# Refining a minibinder against an Aspergillus nitroreductase domain-containing protein

The starting design is a 64-residue minibinder that rests its strands and helices against a nitroreductase domain-containing protein from Aspergillus.

Target sequence: MHSITAYRRSVHGLAGTSKLSDERVQEIISKVLSFAPSSYNTQPVCISLALGEKHKELWSIILKEAEPVLTSINLGLWQKLGPMFQSHKAAYGSILFWEREMHKATGHIFGEWGDHTQGIYQILVWTALELGGVGANLQHMNAIPAIEATIKKFAGVPDDYKLKAHLNYGDEQAARPEKPMKLPIDETLTIL

Starting design: MIRYDGDVATFYNEEGEELLALIVPLKKKGIPLDAKLYTNEQLKEYFDEFVETDEFDEMIKNYF

The predicted pose of the binder on its target:
Amino acid sequence: MHSITAYRRSVHGLAGTSKLSDERVQEIISKVLSFAPSSYNTQPVCISLALGEKHKELWSIILKEAEPVLTSINLGLWQKLGPMFQSHKAAYGSILFWEREMHKATGHIFGEWGDHTQGIYQILVWTALELGGVGANLQHMNAIPAIEATIKKFAGVPDDYKLKAHLNYGDEQAARPEKPMKLPIDETLTIL
Amino acid sequence: MIRYDGDVATFYNEEGEELLALIVPLKKKGIPLDAKLYTNEQLKEYFDEFVETDEFDEMIKNYF
Repeated sequence: MHSITAYRRSVHGLAGTSKLSDERVQEIISKVLSFAPSSYNTQPVCISLALGEKHKELWSIILKEAEPVLTSINLGLWQKLGPMFQSHKAAYGSILFWEREMHKATGHIFGEWGDHTQGIYQILVWTALELGGVGANLQHMNAIPAIEATIKKFAGVPDDYKLKAHLNYGDEQAARPEKPMKLPIDETLTIL
Repeated sequence: MIRYDGDVATFYNEEGEELLALIVPLKKKGIPLDAKLYTNEQLKEYFDEFVETDEFDEMIKNYF
């Protein structure tokens, strides 16, 4: 029984330090990219890594782009979200998960299977970081299209990549959140 | 401009460009409301009130 699955949490209280070296994190990511499965071995996932000062620069760009967008919708929205984005900037590193362009040969049904693959890669990286003793949280700043465009430019990836997720990580500096309530197993597991 | 698809609210600028998409349940006293029955101004007012609620604060802690 893997205890890491029970241990993993979305940890937002992250320090700007990491007990995992940059080399160890690169090793984790390289292994996931090398060995994680994908439907028809299409390998739709690409990863960008922004650590230390690059992580801070990334979140500074996000903050700068987010302020006018969110304020234009509602000032209170910006006033509540801005401090949360500042706290993410205080973490150590960013791991950006991209979908590379692959639709020419595979058709529309593989889009869904590509999203399945994203989940596999994201959870494998996340749990490996937690086994290494750091915390992480998953962000989806592509919910704001202007921010996705800015992140893409910052990362220098091809224009047809799509940002699917952003994992912030660092040493934990606050108590871990409690595990959320889950549905009873007899509601989600059927034994035939 | 606000458009709902299920619980997903999408905000647009005057040029029709998407600004943001959020999960914002449209309800009153726990009872789901049908977005088609409301004007854009009413949906905006609902969102502006929702931003000030404890429910919004809990949502953003788990989403952002």

On the binder's strands, Phe11, Leu19 and Leu20 gather around target Ile73, while Ala21 forms a backbone-to-backbone hydrogen bond with target Ala143. From the binder's helices, Phe47, Val51, Phe56 and Ile60 cover the target between Ile73 and Met84, and binder Asp57 forms a salt bridge with target Lys80.

Nothing here is measured in a laboratory: structures and outcomes alike are computed predictions. Each round makes substitutions in the working design, the best binder so far, and is compared with it.

## The strands and their flanking contacts

Round 1 puts phenylalanine in place of Glu18, alanine in place of Val51 and histidine in place of Phe64. Predicted affinity is lower, so the starting design stays. Ala51 loses valine's packing on target Asn74 and Gly76, and His64 leaves target Leu81, Met84 and Phe85 for His12. Phe18 still meets target Pro145, but the backbone bond to target Ala143 disappears. Any of these losses could contribute.

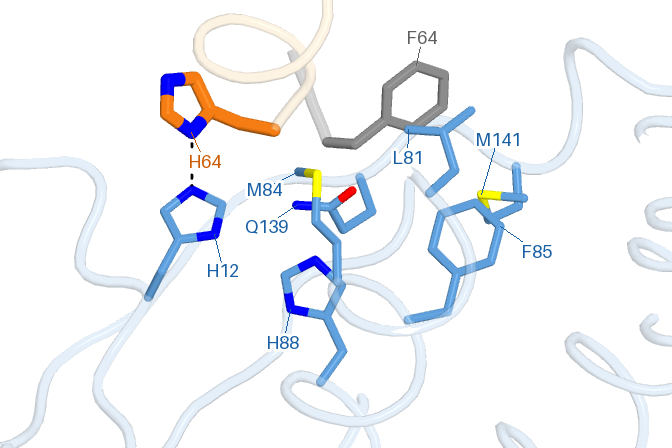
Histidine (orange) in place of Phe64 (gray), with target residues including His12, Leu81, Met84 and Phe85 in blue. Only one of the repeated predictions is pictured each time, with dashes for its possible hydrogen bonds; the text counts only contacts that most of the models share.

Round 2 brings tyrosine in place of Leu20, aspartate in place of Thr53 and glutamine in place of Ile60. Predicted affinity is far lower, and the set is dropped. The binder can no longer be placed reliably. Leu20 and Ile60 ordinarily touch largely nonpolar target surfaces, so the cost of burying polar groups is a plausible cause.

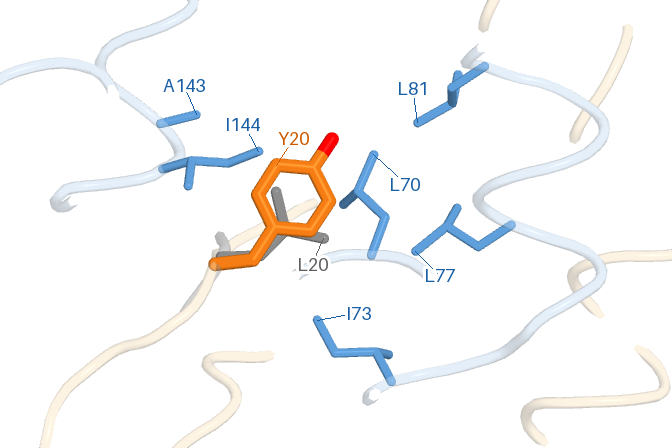
Tyrosine in place of Leu20, with target Leu70, Ile73, Ala143 and Ile144.

Round 3 tries arginine in place of Ala21 and proline in place of Ala35. Predicted affinity is higher, and both enter the working design. Arg21 keeps alanine's backbone bond to target Ala143, and position 35 has no lasting target contact before or after. The contacts do not explain the gain.

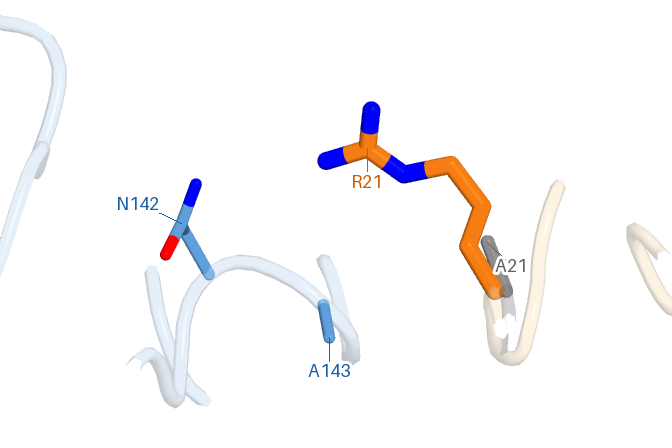
Arginine in place of Ala21, with target Asn142 and Ala143.

With tryptophan in place of Glu18 and histidine in place of Asp48, round 4 gives lower predicted affinity and is set aside. Trp18 rests on target Pro145, as glutamate does. His48 trades aspartate's hydrogen bond with target Asn74 for one to the backbone of target Ile73, which binder Lys44 releases. This rearranged polar network may fit less well.

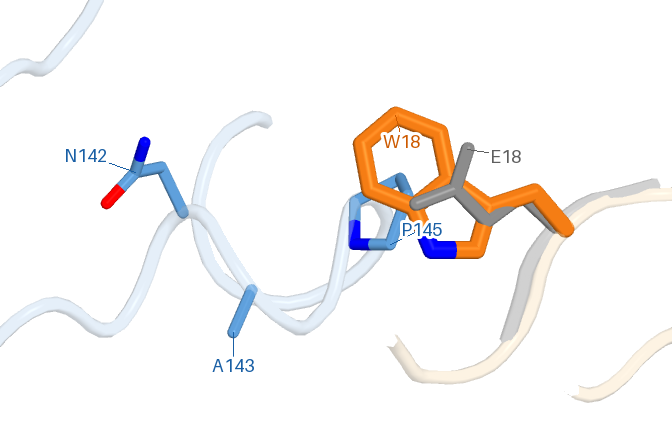
Tryptophan in place of Glu18, with target Asn142, Ala143 and Pro145.

## Around target Ile73 and Pro145

Round 5 combines tryptophan in place of Leu19, asparagine in place of Asp48 and threonine in place of Val51. The result is much lower predicted affinity, and none is kept. No dependable binding arrangement emerges. Tryptophan may be too bulky where leucine meets target Val69 and Ile73, though the other substitutions also alter interface residues.

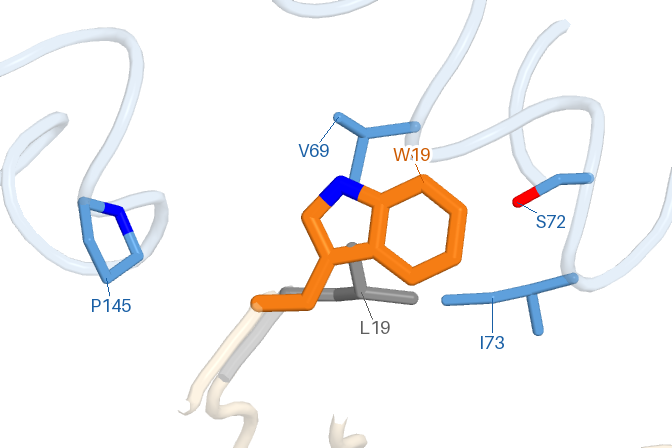
Tryptophan in place of Leu19, with target Val69, Ser72, Ile73 and Pro145.

In round 6, isoleucine in place of Phe11 and phenylalanine in place of Lys44 lower predicted affinity, leaving the working design unchanged. Ile11 still touches target Ile73, but phenylalanine's side chain cannot donate lysine's hydrogen bond to that residue's backbone. Binder Phe47 also loses target Leu77, which may add to the cost.

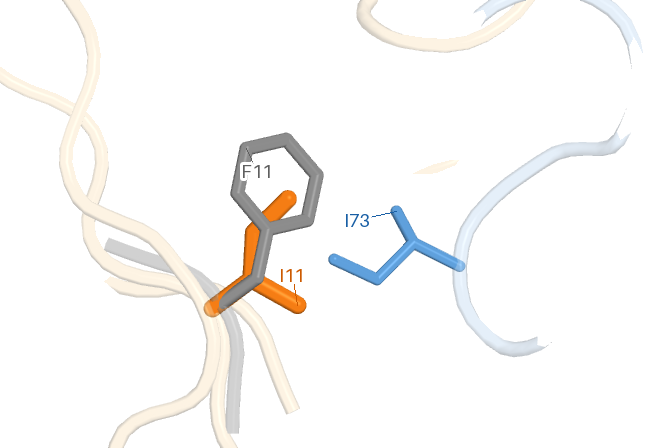
Isoleucine in place of Phe11, with target Ile73.

Round 7 puts methionine in place of Phe47 and glutamate in place of Lys61. Predicted affinity comes out lower, and neither stays. Where the phenyl ring lies against target Ile73 and Leu77, flexible methionine only grazes the latter. Position 61 hardly reaches the target in either form, making the lost ring the likelier cause.

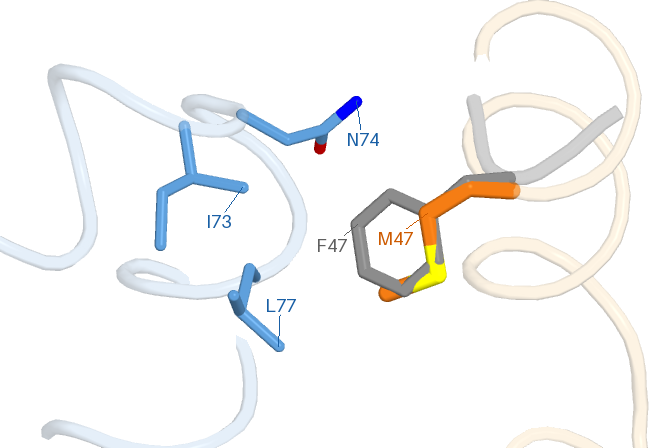
Methionine in place of Phe47, with target Ile73, Asn74 and Leu77.

Round 8 introduces aspartate in place of Glu18 and glycine in place of Asp54. The pair has higher predicted affinity and is carried forward. The shorter Asp18 only brushes target Pro145, and position 54 still has no stable target contact. Elsewhere, binder Arg21 gains a hydrogen bond to the backbone of target Asn142, and binder Tyr63 gains one to target His140. These may outweigh packing lost by binder Leu19, Ile60 and Phe64.

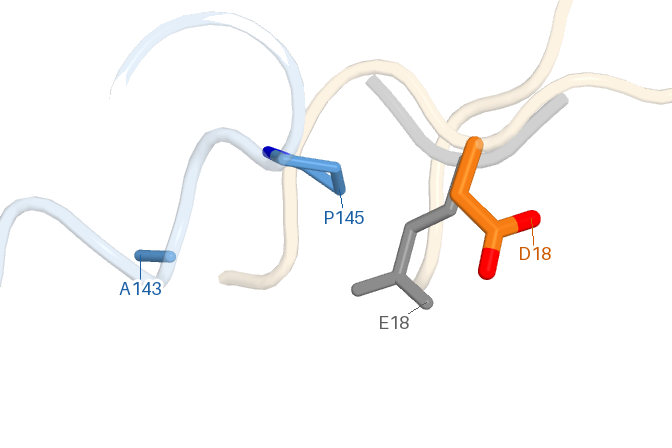
Aspartate in place of Glu18, with target Ala143 and Pro145.

## The nonpolar surface around target Leu77

Round 9 tests glutamine in place of Leu20 and tryptophan in place of Phe47. Predicted affinity is far lower, so both are discarded. With the binder's position now uncertain, only the old contacts offer clues. Glutamine would bring a polar amide to target Leu70, Ile73 and Ile144, while tryptophan might crowd target Leu77.

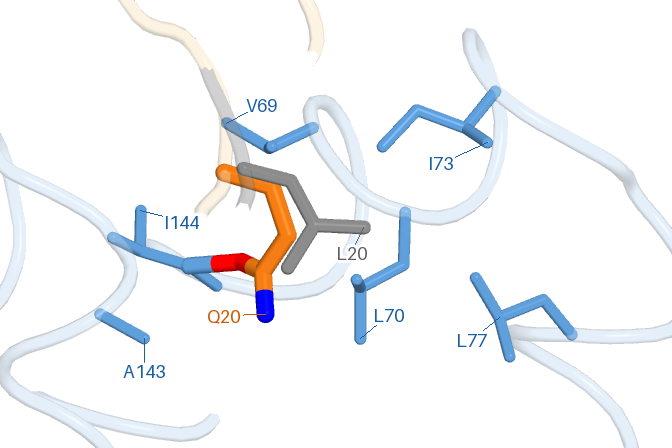
Glutamine in place of Leu20, with target Leu70, Ile73, Ala143 and Ile144.

Alanine in place of Phe47 and tyrosine in place of Phe56 make up round 10, which has much lower predicted affinity and is rejected. Ala47 no longer reaches target Ile73 or Leu77. Tyr56 holds target Leu77 and Lys80 but loses Leu81. Binder Leu19 and Val51 also shed contacts, suggesting a broadly loosened interface.

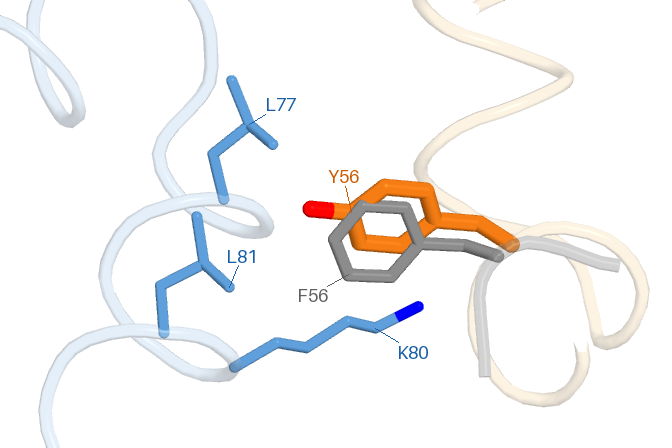
Tyrosine in place of Phe56, with target Leu77, Lys80 and Leu81.

Round 11 uses phenylalanine in place of Leu20 and arginine in place of Ile31. Predicted affinity is essentially unchanged, and the working design stands. Phe20 keeps leucine's partners and adds target Leu77, while position 31 stays off the interface. Losses elsewhere, including binder Arg21's bond to target Asn142, may cancel the added packing.

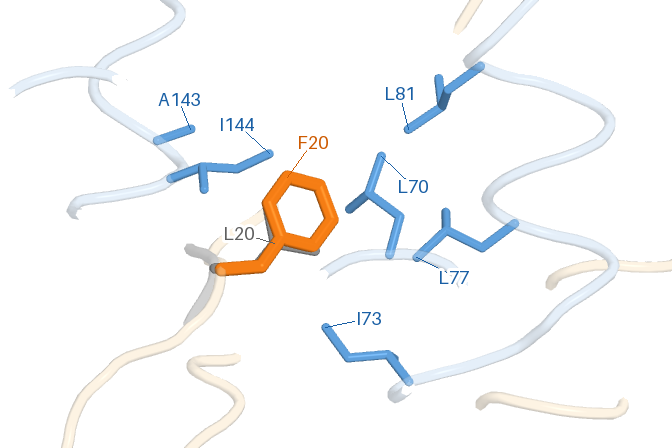
Phenylalanine in place of Leu20, with target Leu70, Ile73, Leu77 and Ile144.

## The binder's C-terminal tail

Round 12 puts glutamate in place of Ile31, leucine in place of Phe50 and tyrosine in place of Phe64. Predicted affinity is higher, and all three join the working design. Positions 31 and 50 make no lasting target contact in either form.

Going into this round, binder Phe64 already sits differently than at the start, against target Leu138 and His140, its backbone bonded to target Ser10. Tyr64 retains these contacts and adds packing on target Trp126, a hydrogen bond to target His140 and backbone bonds to target Arg8 and Arg9. Meanwhile binder Tyr63 lets go of target His140. A ring bearing a hydroxyl plausibly suits this partly polar site, although its effect is not isolated.

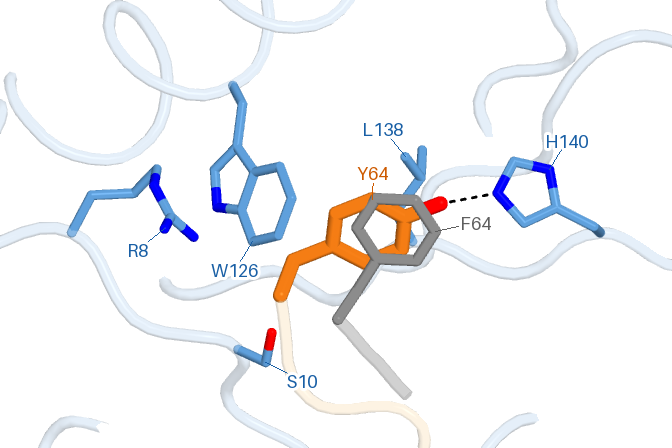
Tyrosine in place of Phe64, with target Arg8, Ser10, Trp126, Leu138 and His140.

## The binder's third strand and first helix

With alanine in place of Leu19 and methionine in place of Phe47, round 13 has far lower predicted affinity and is dropped. Ala19 merely skims target Val69 and Ile73, and Met47 loses target Leu77. Hydrogen bonds to target Ile73 and Lys80 also vanish, perhaps because nonpolar packing helps position them.

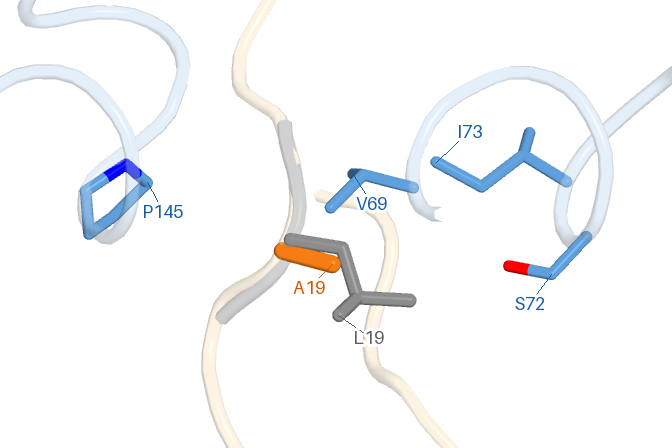
Alanine in place of Leu19, with target Val69, Ser72, Ile73 and Pro145.

Round 14 tries methionine in place of Val51 and alanine in place of Thr53. Predicted affinity is sharply lower, and neither is retained. Met51 keeps valine's packing and adds target Leu77, but both positions lose their backbone hydrogen bonds to target Lys80. The new side chains may shift the backbone where the helix ends.

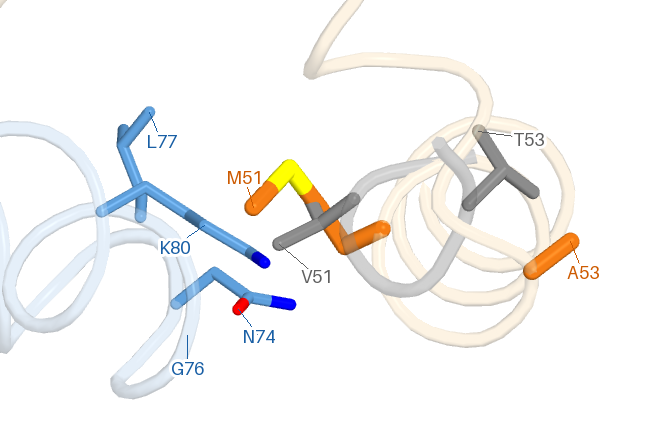
Methionine in place of Val51 and alanine in place of Thr53, with target Asn74, Gly76, Leu77 and Lys80.

Round 15 brings isoleucine in place of Val8, alanine in place of Arg21 and arginine in place of Asn62. Much lower predicted affinity follows, so the working design stays. Ala21 preserves the backbone pairing with target Ala143 but loses arginine's bond to target Asn142. Positions 8 and 62 have little or no target contact either way. The missing bond may matter, as may packing lost by binder Leu19 and Ile60.

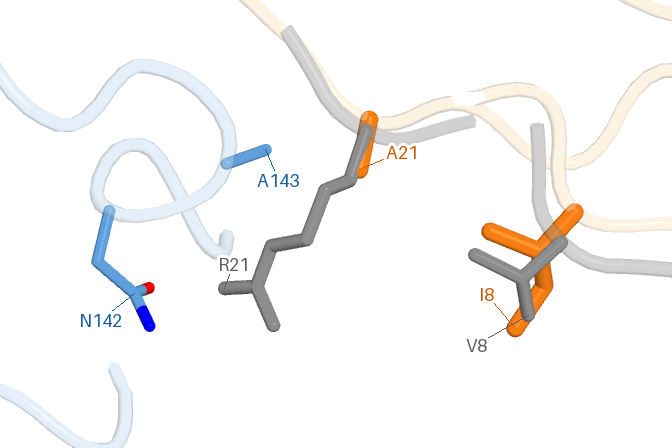
Alanine in place of Arg21 and isoleucine in place of Val8, with target Asn142 and Ala143.

## The whole interface

The best design comes from round 12 and carries Asp18, Arg21, Glu31, Pro35, Leu50, Gly54 and Tyr64. Its predicted affinity is far higher than the starting design's, and its interface is modelled with confidence.

Final design: MIRYDGDVATFYNEEGEDLLRLIVPLKKKGEPLDPKLYTNEQLKEYFDELVETGEFDEMIKNYY

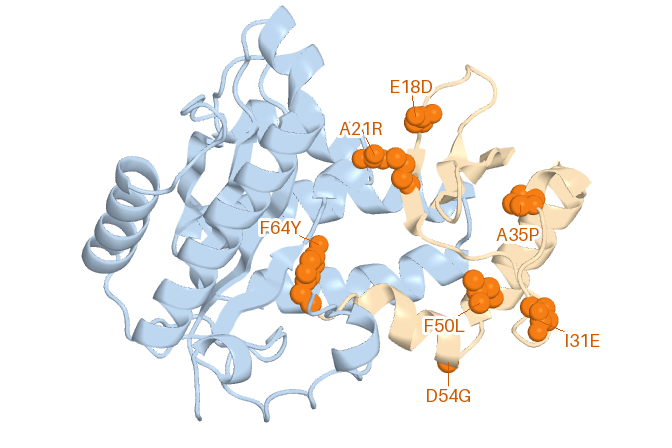
The final complex, with the target pale blue, the binder pale orange and side chains that differ from the start as orange spheres.

The predictions favor nonpolar cover over the target from Val69 to Met84. On the binder, that means leucine at 19, leucine or phenylalanine at 20 and phenylalanine at 47, supported by Phe11, Val51, Phe56 and Ile60.

Around this core, they favor keeping the polar links from binder Lys44 and Asp48 to target Ile73 and Asn74, and from binder Asp57 and backbone positions 51 and 53 to target Lys80. The preferred combinations also place arginine at 21 beside target Asn142, tyrosine at 64 against target Trp126 and His140, and a short aspartate at 18.

The predictions disfavor variants with polar side chains at binder position 20 or 60, much smaller or larger ones at 19, aromatics at 18, histidine at 64, or replacements for Phe47 and Val51. Because every round changes several residues together, each single-position preference remains an inference.